# Mutants of a minibinder against a bacterial DUF86 domain-containing protein

Target, a bacterial DUF86 domain-containing protein: MNPDIVLNKIEVIRRCLSRIEEEYANDDRNLQNFTKQDSIILNLQRCCEASIDLAMHAVSELQVGVPQTSRDAFDILLSQGIIDEKLAGNMKAMVGFRNIAAHDYQAVQLEILKAILNKHLADFIAFTNALKKFASS

Starting minibinder, 68 residues: MSPRERLEALKVLFDQVTDLAPDVPWDEEDKEAYRKFKRYEGEGEYSKARAQLAKIMNSFFTKIFVNN

The predicted pose of the binder on its target:
């Protein structure tokens, strides 16, 4: 597998996470600032897009078919043992959440965004680590 | 976008979300919200119908991200 493509996507994810951390600064009060909230949601969206691209690329290298959806890509990574069931479920749910936030963030409960920022940005890190390990093997 | 158009857009997203994680269980509040959505949609109360779908999707993400 060509590691440069994997590493480039990982750097996109890391850059987006860094921007989220900068805006959020571990302080839920920053979510009351709509400019900061919009920036956080935009970078979360970009994290998800880069993660989908990385998943699709990894699946294409496995030669097990062409995934039709992001769900297919994460499910194939799970079936191949590259990511575990918890991580696959969380990544798929994160993509679903991002779709709603991109179209109608008035429908998004702030409590869910807080939980993602406090506990689930680490899911992106775990995903990049799993894909980096896969690419090195 | 009209209230009806906003509802139809959210229905597409709702179908995508439920398809991505079919194993998340529906509790009684989710089922009641779905019944209300169908009733409000049939009555032409599109903003109220949309609010019920949003309630279900937030319940779904709460189970995954808040309660885990």
């Amino acid at each position: 597998m060509n590691p440069d493509i994997v590493l480039n996507k990982i750097e996109v994810i890391r850059r987006c996470l860094s921007r989220i951390e900068e805006e959020y600064a571990n302080d839920d009060r920053n979510l009351q600032n709509f400019t900061k909230q919009d920036s956080i949601i935009l970078n979360l969206q970009r994290c998800c897009e880069a993660s989908i691209d990385l998943a699709m690329h990894a699946v294409s290298e496995l030669q097990v078919g062409v995934p039709q959806t992001s769900r297919d890509a994460f499910d194939i990574l799970l079936s191949q043992g590259i990511i575990d069931e918890k991580l696959a479920g969380n990544m798929k749910a994160m993509v679903g959440f991002r779709n709603i936030a991109a179209h109608d963030y008035q429908a998004v409960q702030l409590e869910i965004l807080k939980a993602i920022l406090n506990k689930h940005l680490a899911d992106f890190i775990a995903f990049t680590n799993a894909l980096k390990k896969f690419a090195s093997s | 976008m009209s209230p009806r158009e906003r509802l139809e857009a959210l229905k597409v997203l709702f179908d995508q979300v439920t398809d991505l994680a079919p194993d998340v269980p529906w509790d009684e509040e989710d089922k009641e919200a779905y019944r209300k959505f169908k009733r409000y949609e049939g009555e032409g109360e599109y903003s109220k119908a949309r609010a019920q779908l949003a309630k279900i999707m937030n319940s779904f993400f709460t189970k995954i991200f808040v309660n885990n």

The site was largely helical. Binder helix 1 lay along target Arg71, Lys92, Gly96, Asn99, Ile100 and His103, while helix 3 covered a hydrophobic patch including target Ala93, Met94, Phe97, Ile112 and Ile116. Below, residues numbered up to 68 are the binder's, and all higher numbers are the target's. All structures and binding effects were computed, and none was measured.

## p.Leu13Met + p.Leu20Ile

In helix 1, Leu13 rested against target Asn99, Ile100 and His103, and Leu20 against Arg71 and Lys92. Predicted affinity was essentially unchanged, so the starting design stayed. Met13 kept the same partners, while Ile20 retained only Lys92. The two hydrophobic swaps appeared tolerable together.

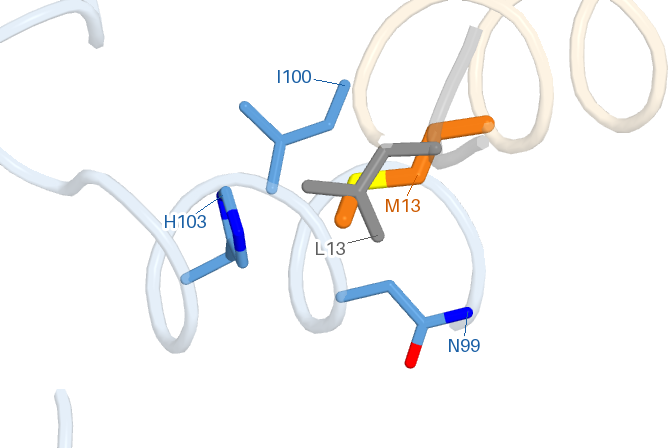
The p.Leu13Met site, with the old side chain gray, the new one orange, and target Asn99, Ile100 and His103 blue. Dashes in these pictures mark polar contacts in a single prediction; the text follows the consensus of the predictions, so the two can differ.

## p.Thr62His

Thr62, in helix 3, only grazed target Gln109 and Ile112. The mutation left predicted affinity about level. His62 formed a hydrogen bond to target Glu111, which may have done little more than replace bonds to water.

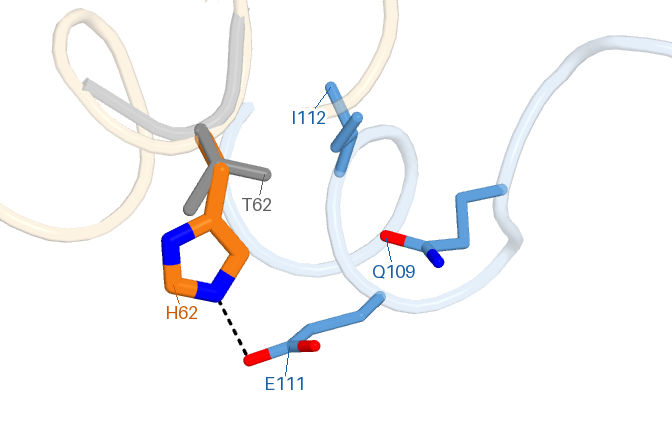
The p.Thr62His mutation beside target Gln109, Glu111 and Ile112.

## p.Phe61Pro + p.Phe65Trp

In helix 3, Phe61 covered target Gly96, Phe97, Ile100 and Ile112. Phe65 contacted Ala93, Met94, Ile116 and His120, with backbone hydrogen bonds to Lys119 and His120. Predicted affinity fell sharply, and the mutant could not be placed reliably. Proline lacks the amide hydrogen a helix needs and tryptophan might have crowded the patch, so either could have been responsible.

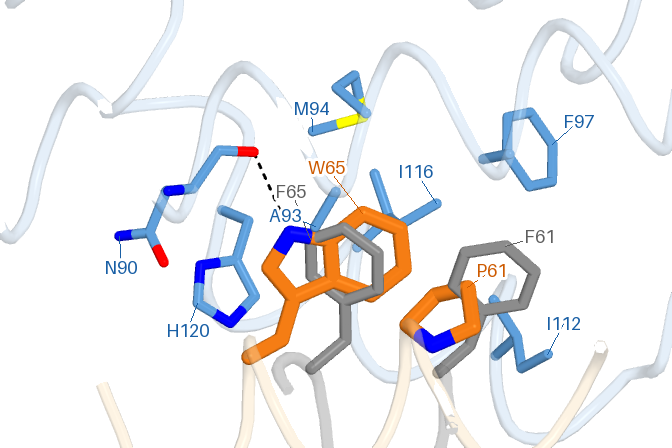
The p.Phe61Pro + p.Phe65Trp pair with target Asn90, Ala93, Met94, Phe97, Ile112, Ile116 and His120.

## p.Gln16Val

From helix 1, Gln16 hydrogen-bonded to target Asn99. With valine there, predicted affinity fell. Val16 leaned on target Arg71, and binder Leu13 lost contact with His103. The new packing probably did not repay the loss of a bond that valine's side chain cannot make.

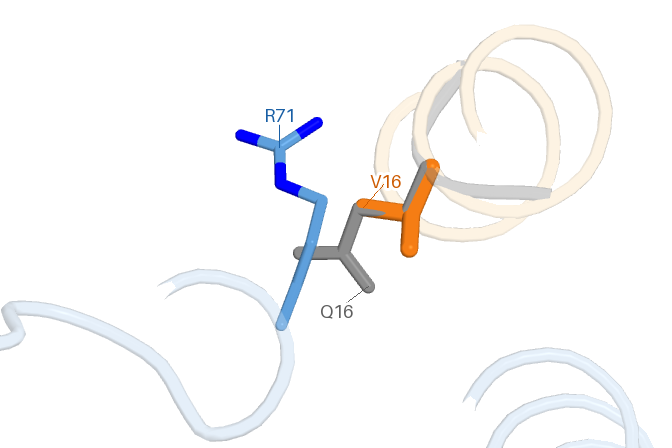
The p.Gln16Val mutation near target Arg71, with the old binder superimposed on the new pose.

## p.Asn58Asp + p.Val66Asn

Asn58, in helix 3, hydrogen-bonded to the target backbone at Ala107 and Gln109 and touched Ile112. Val66 met Glu111, Ile112 and Ala115, its backbone bonding to Lys119. A large fall in predicted affinity followed, leaving no trustworthy binding mode. Aspartate cannot donate hydrogen bonds to backbone carbonyls, and asparagine suits hydrophobic neighbours poorly; both may have mattered.

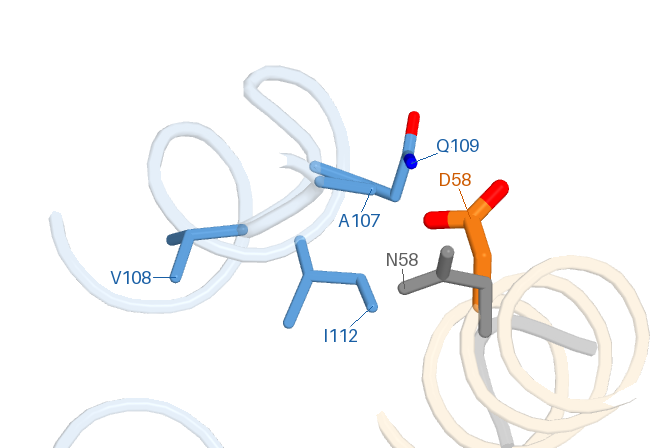
The p.Asn58Asp mutation beside target Ala107, Val108, Gln109 and Ile112.

## p.Leu13Val

Leu13, the helix 1 contact for target Asn99, Ile100 and His103, was changed alone. Predicted affinity rose, and this mutant became the best design so far. Val13 kept those partners, and binder Leu20 gained contact with target Val95. The shorter side chain may have let the helix settle closer.

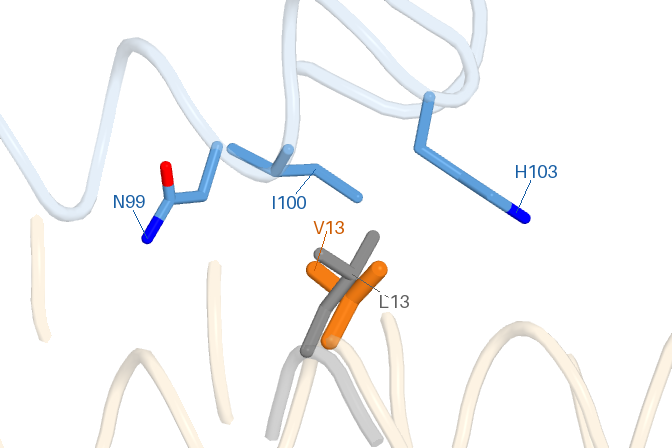
The p.Leu13Val mutation facing target Asn99, Ile100 and His103.

## p.Phe65Leu + p.Asn68Asp

Phe65 sat among target Ala93, Met94, Ile116 and His120, while the terminal Asn68 brushed Lys86, Asn90 and Lys119. Predicted affinity fell steeply. Leu65 no longer reached Met94, and Asp68 formed salt bridges with both lysines. Such charge pairs at an interface edge often yield little, and apparently did not offset the costs here.

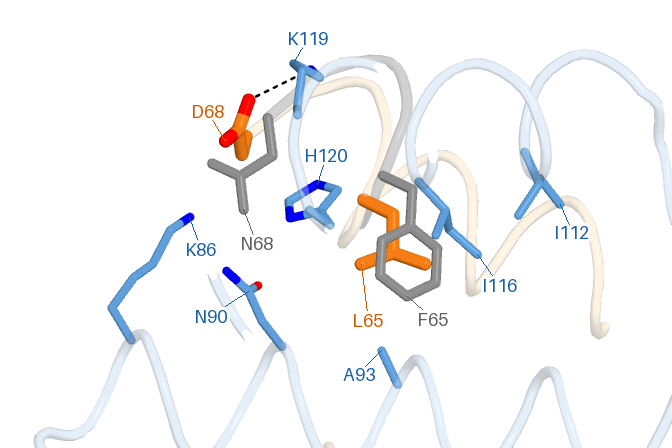
The p.Phe65Leu + p.Asn68Asp pair with target Lys86, Asn90, Ala93, Ile112, Ile116, Lys119 and His120.

## p.Gln16Tyr + p.Asn58Thr

Gln16 now only skimmed target Asn99, while Asn58 still bonded to the backbone of Ala107 and Gln109. For this pair, predicted affinity fell. Tyr16 contacted Arg71 and Gly96 and bonded to the Lys92 backbone; Thr58 bonded to Tyr105. These gains were possibly outweighed by the loss of Asn58's backbone bonds and of packing by binder Val17 and Leu20.

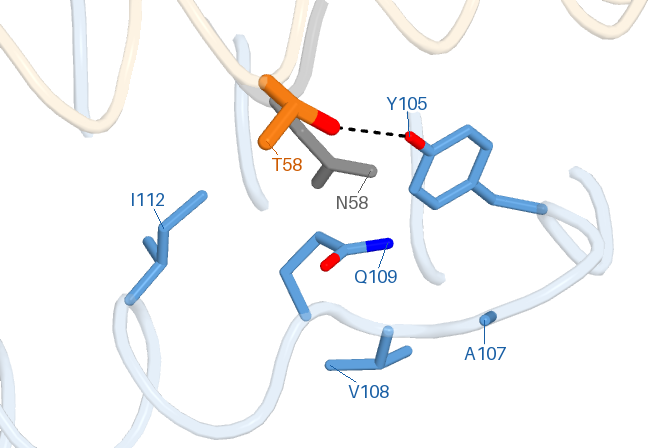
The p.Asn58Thr mutation among target Tyr105, Ala107, Val108, Gln109 and Ile112.

## p.Phe65Leu

Phe65, whose ring lay against target Ala93, Met94, Ile116 and His120, was replaced by itself. Predicted affinity fell. Leu65 preserved the backbone hydrogen bonds but lost Met94, suggesting that it underfilled the patch in this setting. The fall was milder than when p.Asn68Asp accompanied it.

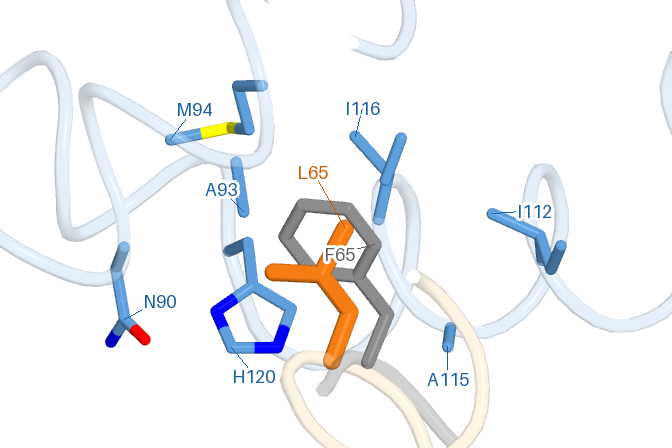
The p.Phe65Leu mutation with target Asn90, Ala93, Met94, Ile112, Ala115, Ile116 and His120.

## p.Pro22Ala

Pro22, in the loop after helix 1, had no lasting contact with the target. Predicted affinity rose sharply, and the mutation was carried forward. Ala22 had no lasting contact either, so the contacts did not explain the gain. Removing proline's constraint may have let the loop sit more favorably.

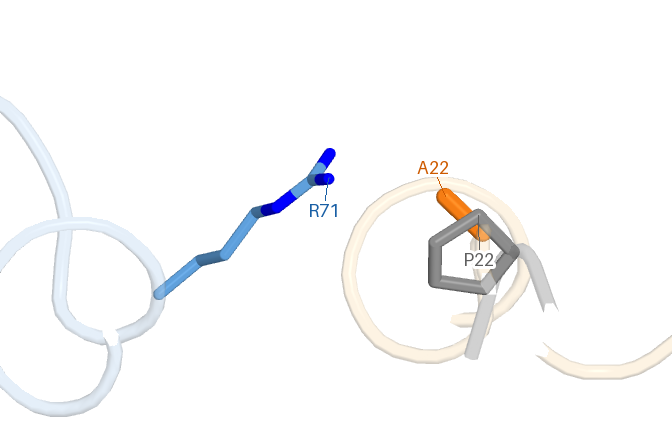
The p.Pro22Ala mutation, shown with target Arg71.

## p.Phe61Leu + p.Phe65Leu

Phe61 lay over target Gly96, Phe97, Ile100 and Ile112, one turn from Phe65 on Ala93, Met94, Ile116 and His120. Predicted affinity rose, making this the best design so far. Leu61 contacted Ala93 and Phe97, and Leu65 kept all the old partners, including Met94. Binder Val17 gained Ile100, although Asn58 lost its bond to Gln109. Because p.Phe65Leu alone had been unfavorable, its fit probably depended on the smaller residue at 61, the inherited Ala22, or both.

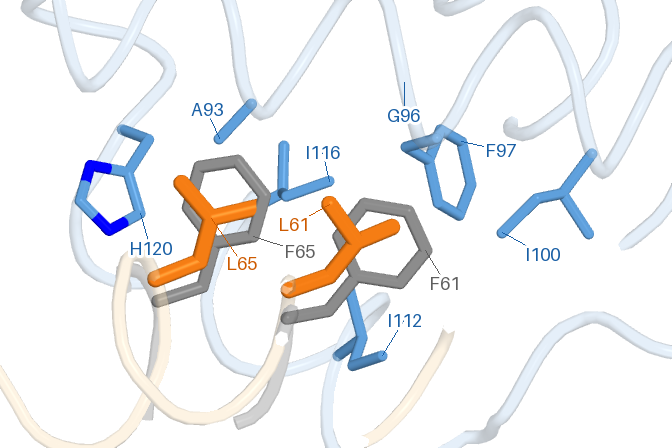
The p.Phe61Leu + p.Phe65Leu pair with target Ala93, Gly96, Phe97, Ile100, Ile112, Ile116 and His120.

## p.Leu20Ile + p.Ala54Gly

Leu20 nestled among target Arg71, Lys92 and Val95, and Ala54, in helix 3, lightly touched Ala107. Predicted affinity fell a long way. Ile20 kept its partners but Gly54 had none; binder Val17 lost Gly96 and Leu65 lost Met94, though Leu61 gained Ile100. Glycine may have destabilized the helix, since Ile20 had been tolerated in an earlier pair, but neither was tested alone.

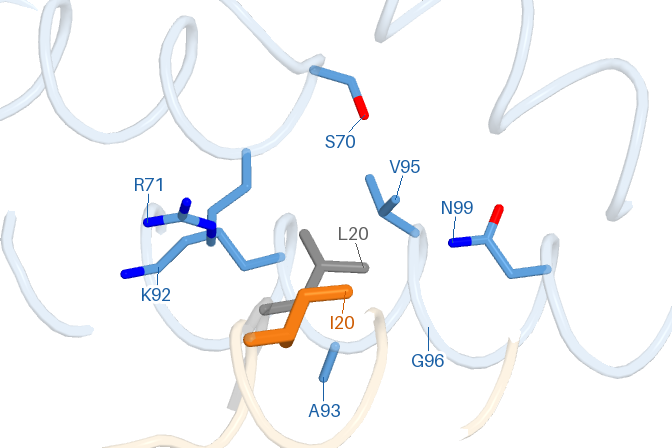
The p.Leu20Ile mutation with target Ser70, Arg71, Lys92, Ala93, Val95, Gly96 and Asn99.

## p.Val17Ser

Val17, in helix 1, covered target Gly96 and Ile100. The swap brought a fall in predicted affinity. Ser17 made no persistent contact, binder Val13 lost Ile100, and Leu65 lost Met94. Serine was probably too small and polar for the surface left open by the target's glycine.

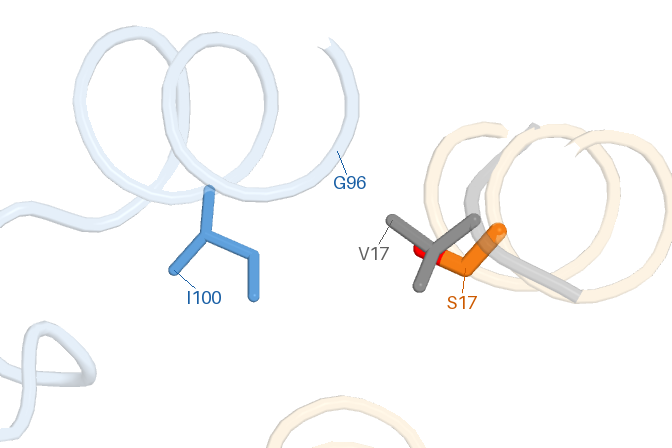
The p.Val17Ser mutation opposite target Gly96 and Ile100.

## p.Leu20Ala

Leu20 spanned target Arg71, Lys92 and Val95. On shortening it, predicted affinity fell greatly. Ala20 reached only Lys92, and binder Leu10 and Val17 lost His103 and Ile100, respectively. A larger side chain against Val95 and the aliphatic stems of the basic residues seemed to anchor helix 1.

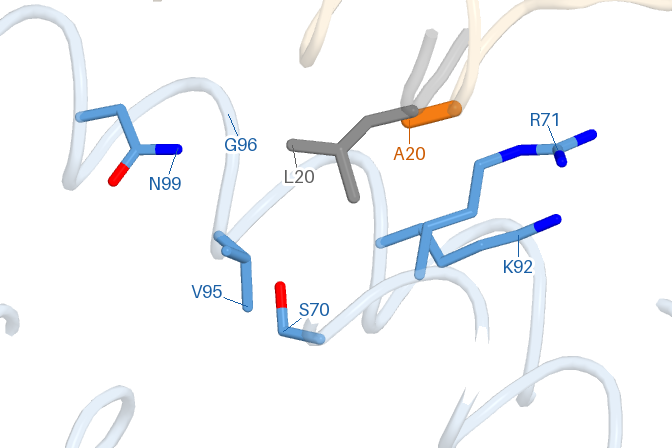
The p.Leu20Ala mutation with target Ser70, Arg71, Lys92, Val95, Gly96 and Asn99.

## p.Leu10Tyr + p.Leu65Asn

Leu10, in helix 1, touched target His103, while Leu65 occupied the patch of Ala93, Met94, Ile116 and His120. Predicted affinity fell heavily, and the binder's placement became uncertain. Burying a polar amide in that patch was a plausible cause, though the bulkier Tyr10 could have contributed.

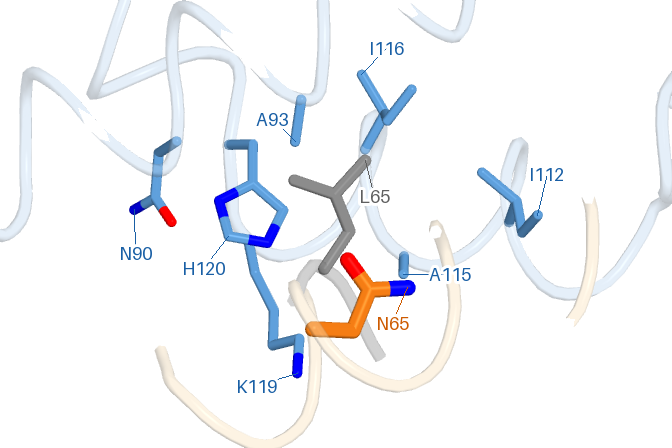
The p.Leu65Asn mutation, overlaid on the earlier design's pose, with target Asn90, Ala93, Ile112, Ala115, Ile116, Lys119 and His120.

## p.Ala54Ile + p.Ile64Val

Along helix 3, Ala54 scarcely reached target Ala107, and Ile64 rested on Ala93. Predicted affinity rose, and both mutations were kept. Ile54 packed against Ala107, Val64 retained Ala93, binder Arg50 gained a hydrogen bond to His103, and Leu61 reached Ile100. Better filling at position 54 was a likely reason, but the pair's effects were not separated.

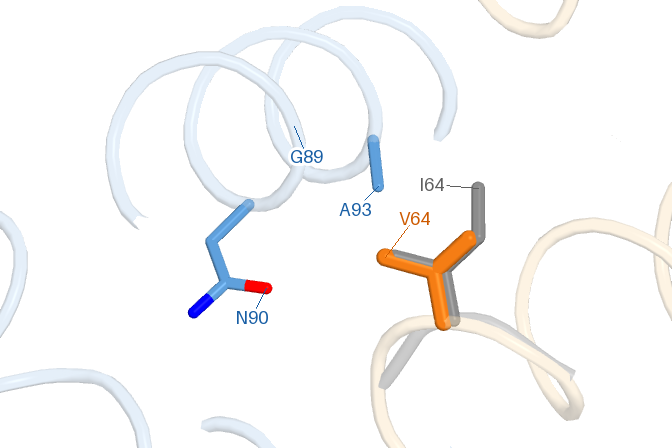
The p.Ile64Val mutation near target Gly89, Asn90 and Ala93.

## p.Leu10Met + p.Asn67Leu

Leu10 lay against target His103, whereas Asn67, at the end of helix 3, had no regular partner. Predicted affinity held roughly steady, and the pair was not kept. Met10 still met His103 and Leu67 stayed clear of the target. The Arg50–His103 bond and Leu61–Ile100 contact disappeared, hinting that neither was decisive.

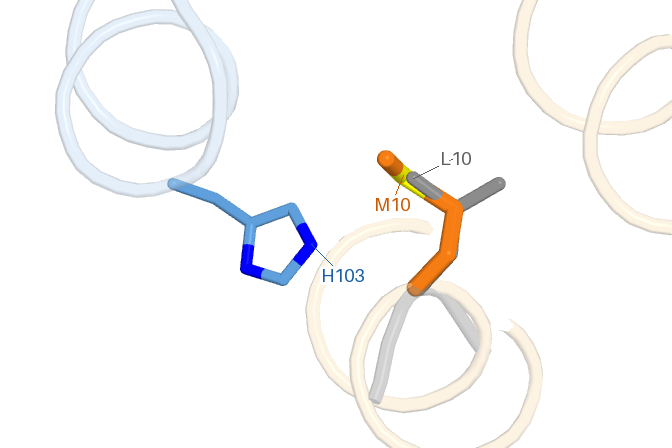
The p.Leu10Met mutation beside target His103.

## p.Val66Trp

Val66, late in helix 3, contacted target Ile112 and Ala115 and bonded through its backbone to Lys119. With tryptophan, predicted affinity fell. Trp66 traded Ile112 for Glu111, and binder Leu65 lost its backbone bond to Lys119. The large ring may have displaced the end of the helix.

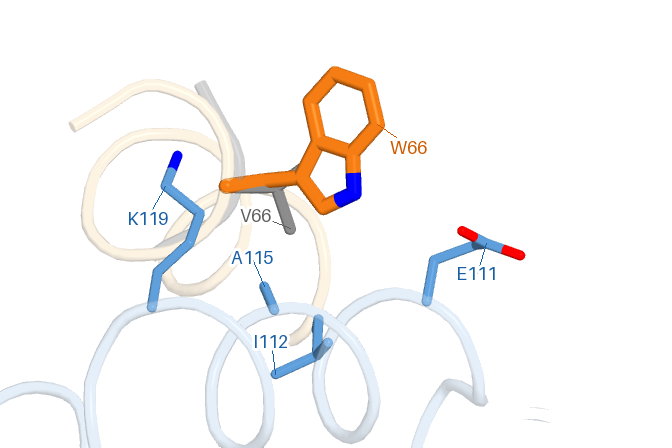
The p.Val66Trp mutation with target Glu111, Ile112, Ala115 and Lys119.

## p.Leu20Met + p.Leu65Tyr

Leu20 met target Arg71, Lys92 and Val95; Leu65 met Ala93, Met94, Ile116 and His120, with backbone bonds to Lys119 and His120. Predicted affinity fell. Met20 added Ser70, and Tyr65 hydrogen-bonded to the backbone of Asn90 and Met94. However, the binder's backbone bonds from positions 65 and 66 vanished, as did the Leu61–Gly96 and Val66–Ala115 contacts. Accommodating the pair perhaps shifted helix 3.

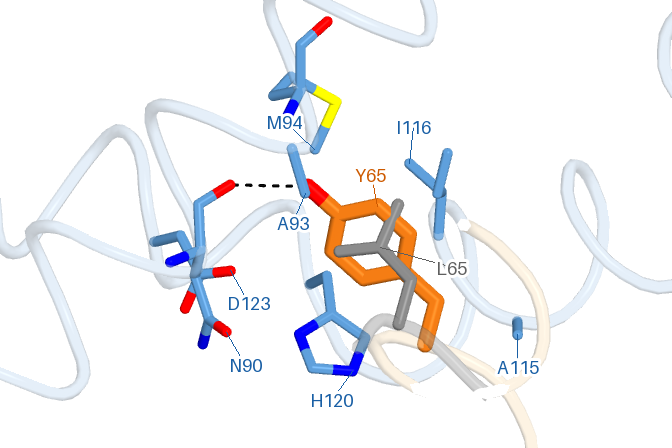
The p.Leu65Tyr mutation with target Asn90, Ala93, Met94, Ala115, Ile116, His120 and Asp123.

## The final design and the target's preferences

The best design overall carried p.Leu13Val + p.Pro22Ala + p.Ala54Ile + p.Phe61Leu + p.Ile64Val + p.Phe65Leu. Its predicted affinity was far above the starting design's, and its interface was modelled with confidence.

Final sequence: MSPRERLEALKVVFDQVTDLAADVPWDEEDKEAYRKFKRYEGEGEYSKARAQLIKIMNSFLTKVLVNN

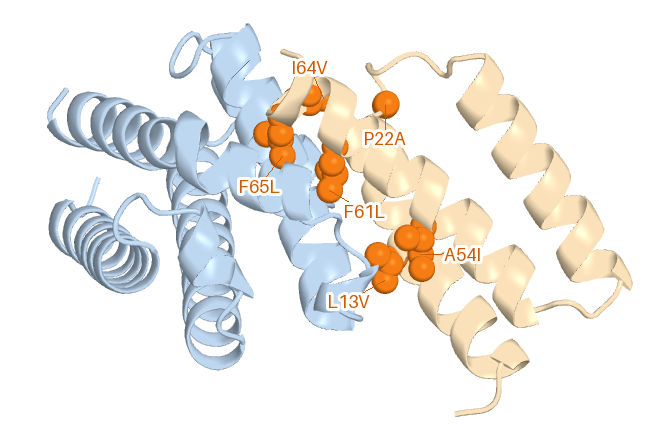
The whole final complex, with the target pale blue, the binder pale orange, and side chains that differ from the start as orange spheres.

On binder helix 1, the predictions favored aliphatic side chains of matched size: valine at 13 against target Asn99, Ile100 and His103, valine at 17 over Gly96, and leucine at 20 against Arg71, Lys92 and Val95. In the following loop, they strongly preferred alanine to proline at 22.

On helix 3, they favored leucines at 61 and 65 together over the hydrophobic patch, a compact valine at 66, and isoleucine at 54 paired with valine at 64. Polar contacts framed this core. Binder Gln16 bonded to target Asn99 and Asn58 to the Ala107 backbone, while Asp19, Asp23 and Arg50, none of them varied, formed salt bridges with target Arg71, Lys92 and Asp104, respectively.

Single mutants argued against valine at 16, serine at 17, alanine at 20 and tryptophan at 66. Double mutants cautioned, less directly, against proline or glycine in helix 3, replacing Asn58, and polar residues at 65 or 66. New hydrogen bonds or salt bridges did not raise predicted affinity when they came at the expense of existing packing.